# Designing a nanobody against a Bacteroidota histidine kinase

The target is a histidine kinase from Bacteroidota, possibly just one domain of it.

Target sequence: MNEKPNLDYIQKISGGDQAFEEKLLAVIRKEIVVEIDEYQENMKELLLDKASENIHKLKHKISILGLEKGYKIAVEFEEELKRGDFCHKEQFDEILKNILTFINES

Starting nanobody: QVQLQESGGGLVQAGGSLRLSCAASGNTGGISVMGWYRQAPGKEREFVAGIAGSRTSYADSVKGRFTISRDNAKNTVYLQMNSLKPEDTAVYYCAAGLRGSYDRYWGQGTQVTVSS

This is the structural model for those sequences.
């Protein structure tokens, strides 16, 4: 099994402050949906430098959602796209799918 | 800089085929992606097909009918358009993207007209 999105990091930095936790999660939910959509649109047209910029922003939210291996994949894929390589595309897309499932269920 | 020259447009009956070509010249070493867009009268320019390395992408409206390919030695991209429909009538533009740049280079366009 691969790692799954979770709130462990968010709960840690919230220090038990449920209001802060809820506000942070709300911001992440709103932003990540837009950023994933932009990534997908840019990849559809093979606008690789714009897609790499999308990944740059997404990787930090991936880390915040507890995906340490996912963060490393995102860093590698970001650099691959700047070179026109797609080695980690399928793995990255699966990470995004898992995140979308997670935020829709929580 | 990069210059793009399209060719192969014309008038064709519905159900027919055309093959567009786009030759890139100038400073082509940094080209990471090439593709085709089209613009019909009164509409915005829309993506048709693209190729980067071995990966291709197509607009849903042309999947299964159009095929993009590239001759790396000639820095030329082709768009094979089969089963053409009147709604494919548009000016077709070649586009190229460079590594490290958000900008795209555009050709002058070539007219494709599909009669019913």
């Amino acid at each position: 099994m691969n790692e799954k999105p979770n709130l462990d990091y968010i709960q840690k930095i919230s220090g038990g402050d449920q209001a802060f936790e809820e506000k942070l999660l709300a911001v992440i939910r709103k932003e990540i949906v837009v950023e994933i959509d932009e990534y997908q649109e840019n990849m559809k047209e093979l606008l690789l430098d714009k897609a790499s910029e999308n990944i740059h922003k997404l990787k930090h939210k991936i880390s915040i959602l507890g995906l340490e291996k996912g963060y490393k994949i995102a860093v590698e894929f970001e650099e691959e796209l700047k070179r026109g390589d797609f080695c980690h595309k399928e793995q990255f897309d699966e990470i995004l799918k898992n995140i979308l499932t997670f935020i829709n269920e929580s | 800089q990069v210059q793009l020259q399209e060719s192969g447009g014309g008038l064709v009956q519905a159900g027919g085929s055309l093959r567009l070509s786009c030759a890139a010249s100038g400073n082509t070493g940094g080209i990471s992606v090439m593709g085709w867009y089209r613009q019909a009268p009164g509409k915005e320019r829309e993506f048709v097909a693209g190729i980067a390395g071995s990966r291709t992408s197509y607009a849903d409206s042309v999947k299964g009918r159009f095929t993009i390919s590239r001759d790396n030695a000639k820095n030329t991209v082709y768009l094979q358009m089969n089963s053409l429909k009147p709604e494919d009538t548009a000016v077709y533009y070649c586009a190229a993207g460079l590594r490290g740049s958000y900008d795209r280079y555009w050709g002058q366009g070539t007219q494709v007209t599909v009669s019913s």

Every structure and binding effect described here is a computational prediction, not a measurement.

## The binding loops

What happens when p.Ala52Val adds a branched side chain to the binder's CDR2?

Result: The mutant ranks far lower than the starting design. Ala52 rests against the target's Phe86, and with valine no reliable binding mode emerges. There may be room for little more than a methyl group.

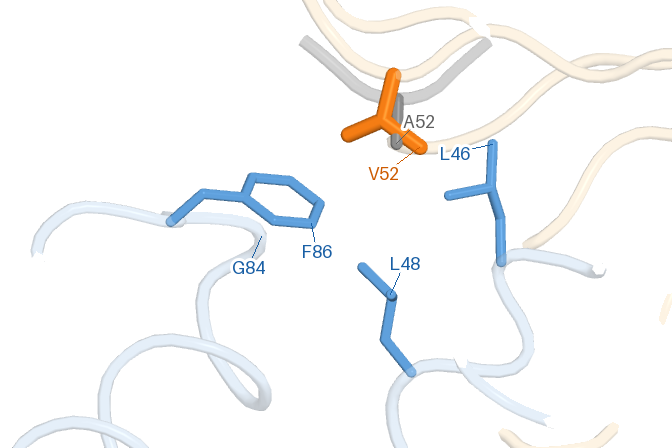
The p.Ala52Val mutation, with the old side chain gray, the new one orange, and target residues, including Leu46 and Phe86, blue. Only one of the repeated predictions is pictured each time, with dashes for its possible hydrogen bonds; the text goes by what most predictions agree on, which may be fewer bonds.

How does p.Tyr102Asp, trading a CDR3 ring for a short acid, affect the starting design?

Result: It is predicted to bind far worse. Tyr102 lies against the target's Asp49, Lys50 and Glu53 and hydrogen-bonds to Glu53. The mutant cannot be placed with confidence, so its contacts offer no explanation.

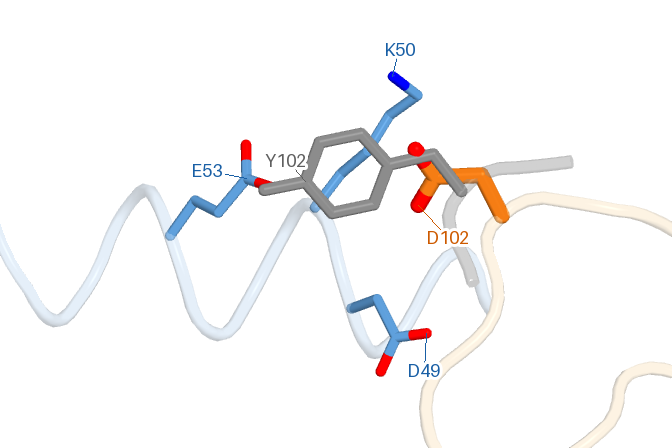
The p.Tyr102Asp mutation beside target Asp49, Lys50 and Glu53.

What does an aromatic ring do in CDR1, through p.Val33Tyr?

Result: This mutant ranks far lower. Val33 makes a hydrophobic contact with the target's Leu46, whereas tyrosine gives no convincing complex, perhaps because it is too bulky.

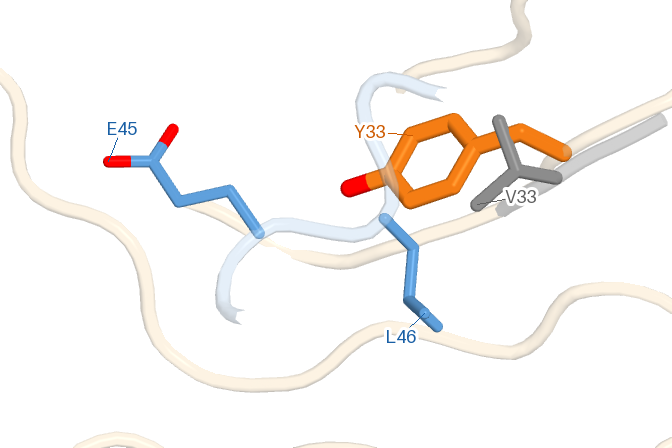
The p.Val33Tyr mutation near target Glu45 and Leu46.

What follows when p.Ser57Gly removes a CDR2 side chain?

Result: Predicted binding is far worse. Ser57 hydrogen-bonds to the backbone of the target's Lys44 and touches Leu46. With glycine the docking is uncertain, possibly because the hydroxyl is gone and the chain is more flexible.

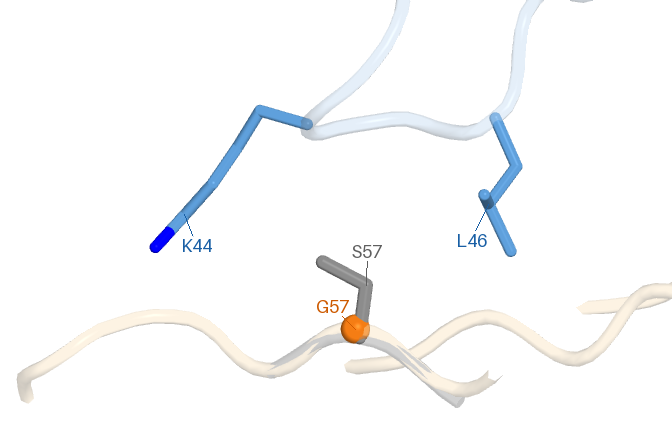
The p.Ser57Gly mutant laid onto the earlier pose, with target Lys44 and Leu46.

And if p.Gly100Met adds a side chain to CDR3?

Result: The mutant ranks far lower, leaving the starting nanobody as the best design so far. The backbone of Gly100 hydrogen-bonds to the target's Asp49. Methionine yields no dependable pose and may disfavor a loop shape that glycine allows.

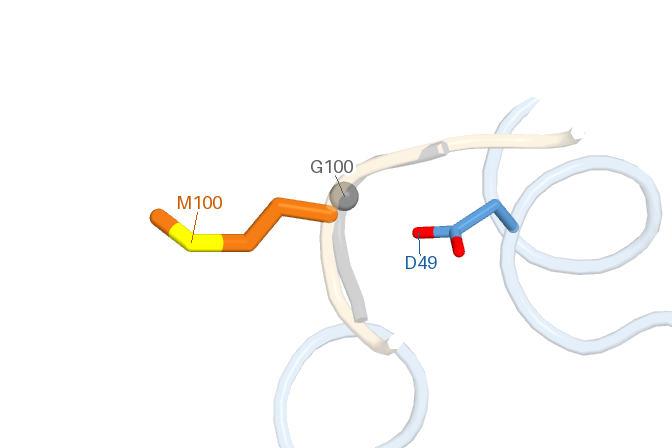
The p.Gly100Met mutant laid onto the earlier pose, with target Asp49.

## CDR2 and the target's Phe86

How does p.Arg55Tyr fare, replacing a positive charge with a ring?

Result: It ranks higher and becomes the best design so far. Arg55 touches the target's Phe86 and forms a salt bridge with Glu90, but sits near the similarly charged Lys89. Tyr55 gives up that bridge and lies against the target's Leu46, Phe86 and Lys89, while the binder's Arg99 loses contact with target Arg83. Broader packing and relief of charge repulsion probably outweigh the losses.

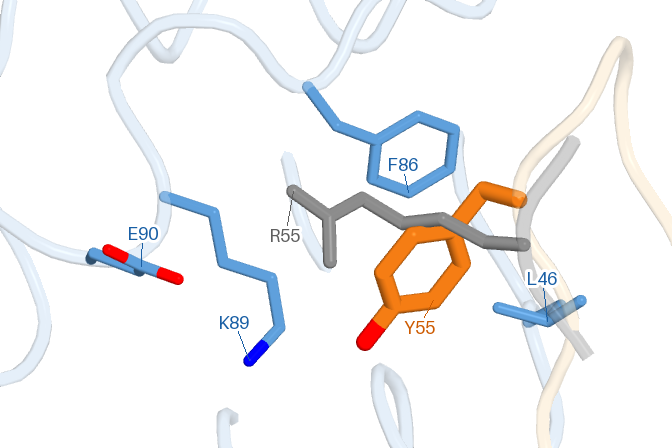
The p.Arg55Tyr mutation among target Leu46, Phe86, Lys89 and Glu90.

With Tyr55 carried forward, what does p.Gly50Tyr do nearby?

Result: The mutant is predicted to bind far worse. Gly50 only grazes the target's Leu46, while tyrosine contacts both Leu46 and Phe86, and the nanobody shifts. Its framework Tyr37 trades a hydrogen bond with target Glu45 for one with the Lys44 backbone, and its Phe47 leaves both residues. Disturbing this framework fit seems to cost more than the new contacts repay.

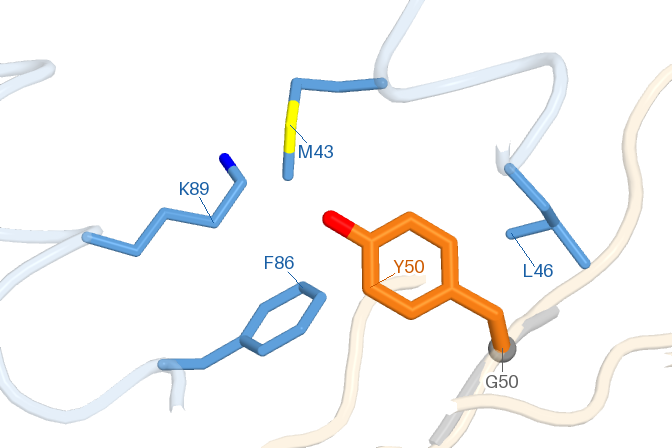
The p.Gly50Tyr mutation near target Leu46 and Phe86, with the old binder laid onto the new pose.

## CDR3 and the target's Leu46 to Lys50

What does p.Tyr102Asp do now that the binder carries Tyr55?

Result: This time it ranks higher, and the double mutant becomes the best design so far. Tyrosine's hydrogen bond to target Glu53 gives way to bonds from Asp102 to the target backbone at Leu48, Asp49 and Lys50, plus contact with Leu47. A helix begins at Leu48, and aspartate is well suited to capping the exposed NH groups at a helix's start. That plausibly outweighs repulsion from Asp49 and the contacts lost by the binder's Gly100 and Arg104.

Only position 55 distinguishes this mutant from the earlier Asp102 mutant. The contacts do not explain the reversal, but it shows that a mutation's predicted effect can depend on its background.

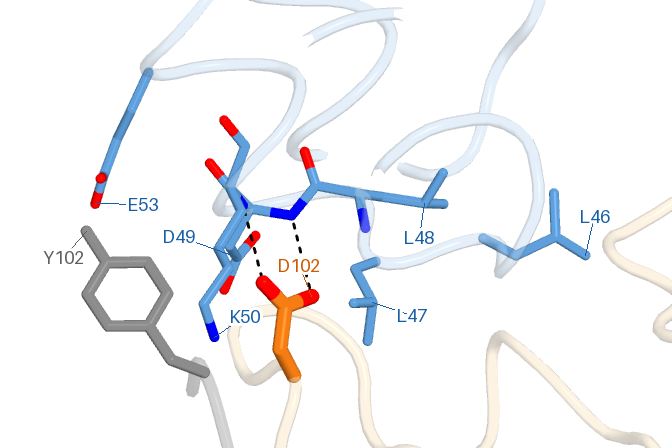
The p.Tyr102Asp mutation beside target Leu47, Leu48, Asp49, Lys50 and Glu53.

How does p.Arg104Ile, a hydrophobic swap in the same loop, compare?

Result: It ranks far lower. Arg104 hydrogen-bonds to the backbone of the target's Leu46. Isoleucine's side chain cannot do so, which may be why no credible complex appears.

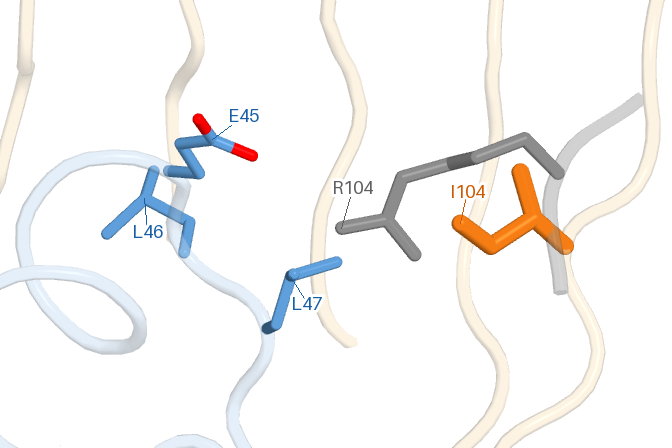
The p.Arg104Ile mutation near target Glu45, Leu46 and Leu47.

## Beside the target's Lys89

What if p.Tyr55Glu places a negative charge here?

Result: The mutant ranks about the same, and Tyr55 stays. In the best design so far, Tyr55 hydrogen-bonds to the target's Lys89 as well as packing against it. Glutamate loses the contact with target Leu46 but keeps Phe86 and forms a salt bridge with Lys89, apparently an even trade.

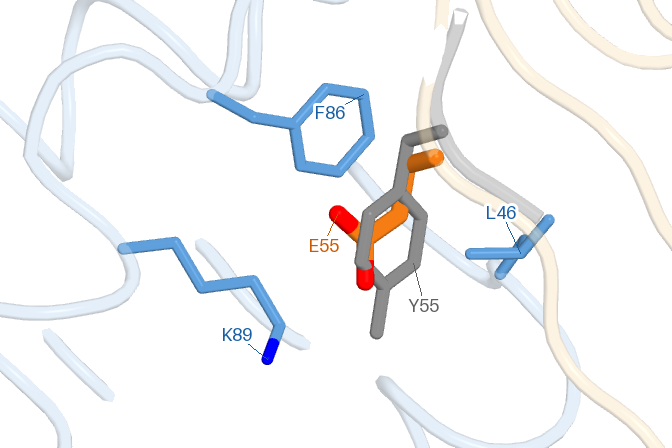
The p.Tyr55Glu mutation with target Leu46, Phe86 and Lys89.

How does the flexible, nonpolar side chain of p.Tyr55Met do?

Result: Predicted binding is worse. Methionine touches the target's Leu46, Phe86 and Lys89 and also reaches Met43, but loses the hydrogen bond. Together with the glutamate mutant, this suggests that a polar partner for Lys89 matters more than extra hydrophobic contact.

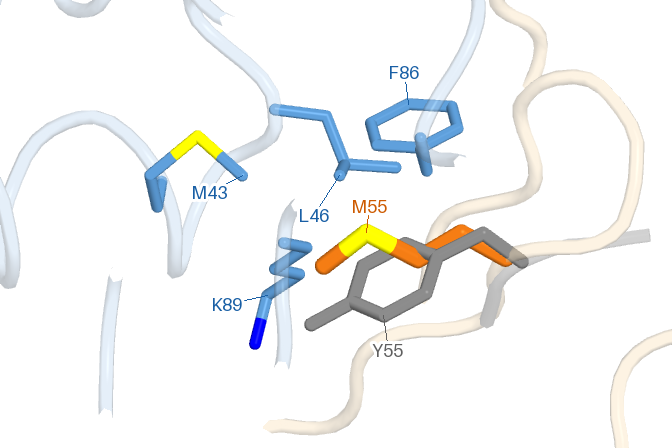
The p.Tyr55Met mutation with target Met43, Leu46, Phe86 and Lys89.

## CDR3 along the target backbone

What happens when p.Asp102Asn keeps the shape but removes the charge?

Result: The mutant ranks lower. Asparagine still bonds to the target backbone at Asp49 and Lys50, but loses the Leu48 bond and the Leu47 contact. Although the binder's Gly100 regains its bond to Asp49, a neutral amide probably caps the helix less well.

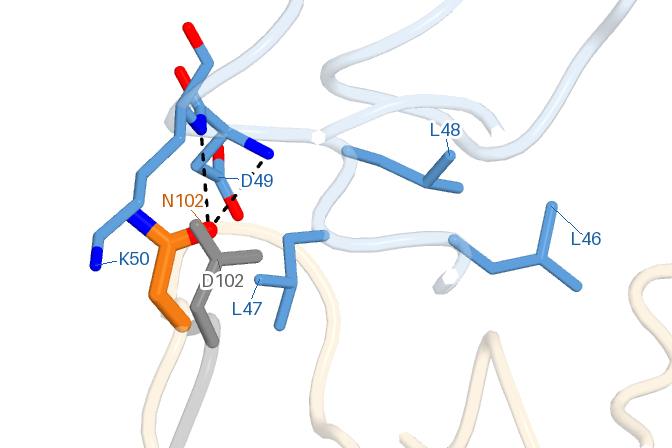
The p.Asp102Asn mutation beside target Leu47, Leu48, Asp49 and Lys50.

Where does p.Arg104Tyr rank, offering a ring with a hydroxyl?

Result: It falls far below the best design so far. Arginine's bond to the target backbone at Leu46 is replaced by one at Glu45. Tyrosine also touches target Leu47, which the binder's Asp102 no longer does, and the binder's Phe47 leaves target Lys44. Both replacements of Arg104 suggest that its particular reach and backbone bond matter.

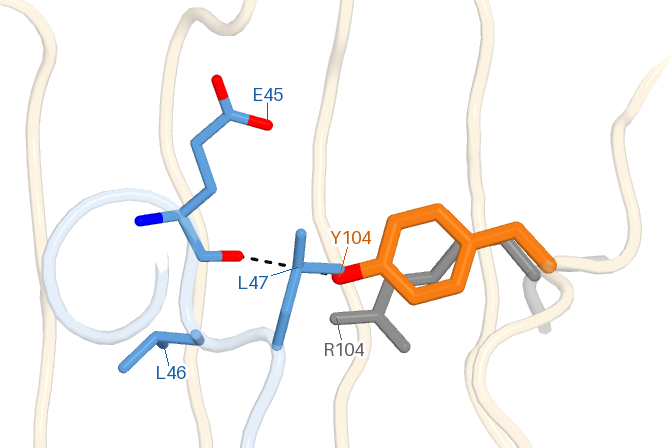
The p.Arg104Tyr mutation near target Glu45, Leu46 and Leu47.

What about a longer amide, through p.Asp102Gln?

Result: It is predicted to bind worse, so Asp102 stays. Glutamine touches the target's Lys50 and hydrogen-bonds to Glu53, much as tyrosine does. The binder's Gly100 recovers its bond, but the helix-capping bonds are gone, which likely explains the drop.

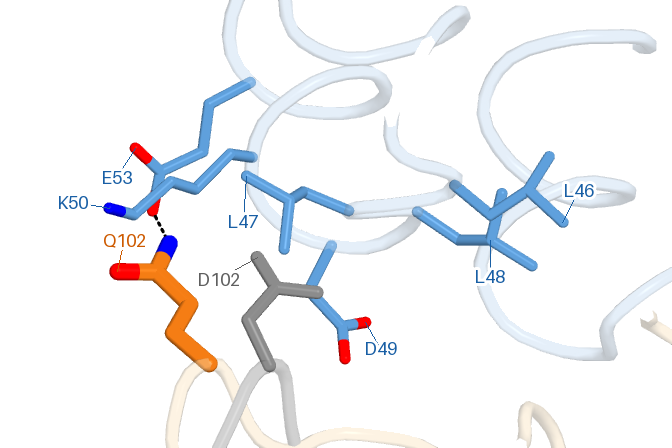
The p.Asp102Gln mutation beside target Leu48, Asp49, Lys50 and Glu53.

## CDR2 around the target's Leu46

How does the large ring system of p.Ser57Trp fare?

Result: The mutant ranks far lower. Serine bonds to the target's Lys44 backbone while touching Leu46, but tryptophan leaves no trustworthy arrangement. Since glycine also ranks far lower, this site seems to need a small polar side chain.

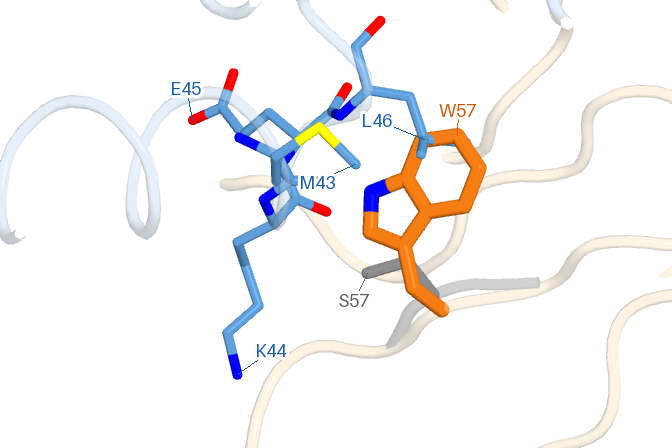
The p.Ser57Trp mutant laid onto the earlier pose, with target Lys44, Glu45 and Leu46.

What does p.Tyr55Ala do by trimming a ring to a methyl group?

Result: Predicted binding is far worse, and the nanobody's placement becomes uncertain. Alanine is presumably too short to replace tyrosine's contacts with target Leu46, Phe86 and Lys89, and its side chain cannot hydrogen-bond.

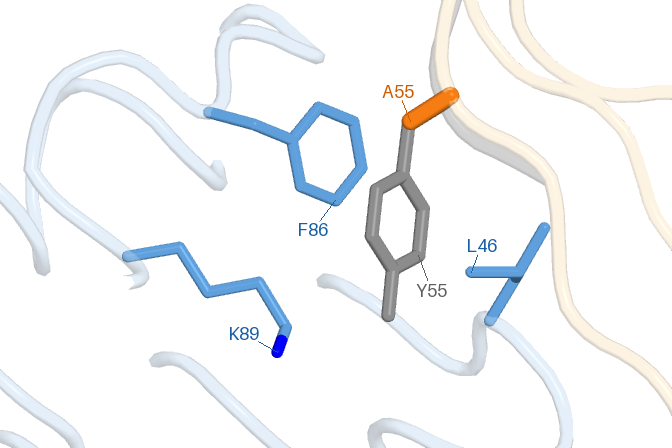
The p.Tyr55Ala mutant laid onto the earlier pose, with target Leu46, Phe86 and Lys89.

## The whole interface

The best design overall carries p.Arg55Tyr and p.Tyr102Asp, numbered sequentially along the chain rather than by an antibody scheme. It ranks far higher than the start, and its interface is predicted with moderate confidence.

Final nanobody: QVQLQESGGGLVQAGGSLRLSCAASGNTGGISVMGWYRQAPGKEREFVAGIAGSYTSYADSVKGRFTISRDNAKNTVYLQMNSLKPEDTAVYYCAAGLRGSDDRYWGQGTQVTVSS

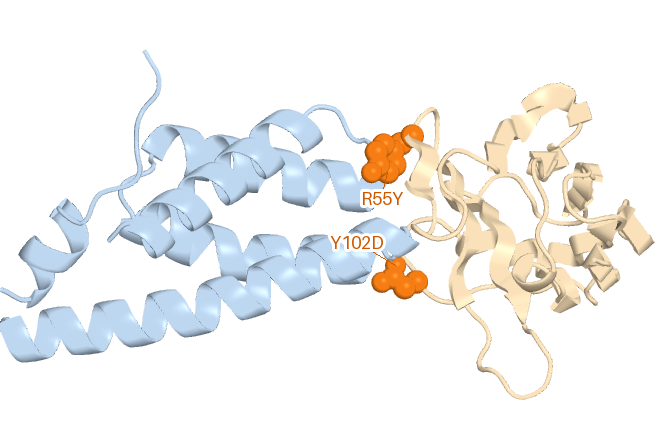
The final complex, with the target pale blue, the binder pale orange and the changed side chains as orange spheres.

The predictions favor a binder that covers the target's Leu46 and Phe86 and hydrogen-bonds to its exposed backbone between Lys44 and Lys50. Binder position 55 does best with a side chain that reaches Phe86 and offers Lys89 a polar partner, as tyrosine and glutamate do. With Tyr55 present, position 102 favors a helix-capping aspartate over tyrosine or either amide.

They also favor keeping the binder's Ser57 and Arg104 for their bonds to the target backbone, along with the framework contacts of Tyr37, Phe47 and Asp60 around target Lys44 and Glu45. They argue against adding bulk at the binder's Val33, Gly50, Ala52, Ser57 or Gly100, and against stripping the side chains at 55 or 57.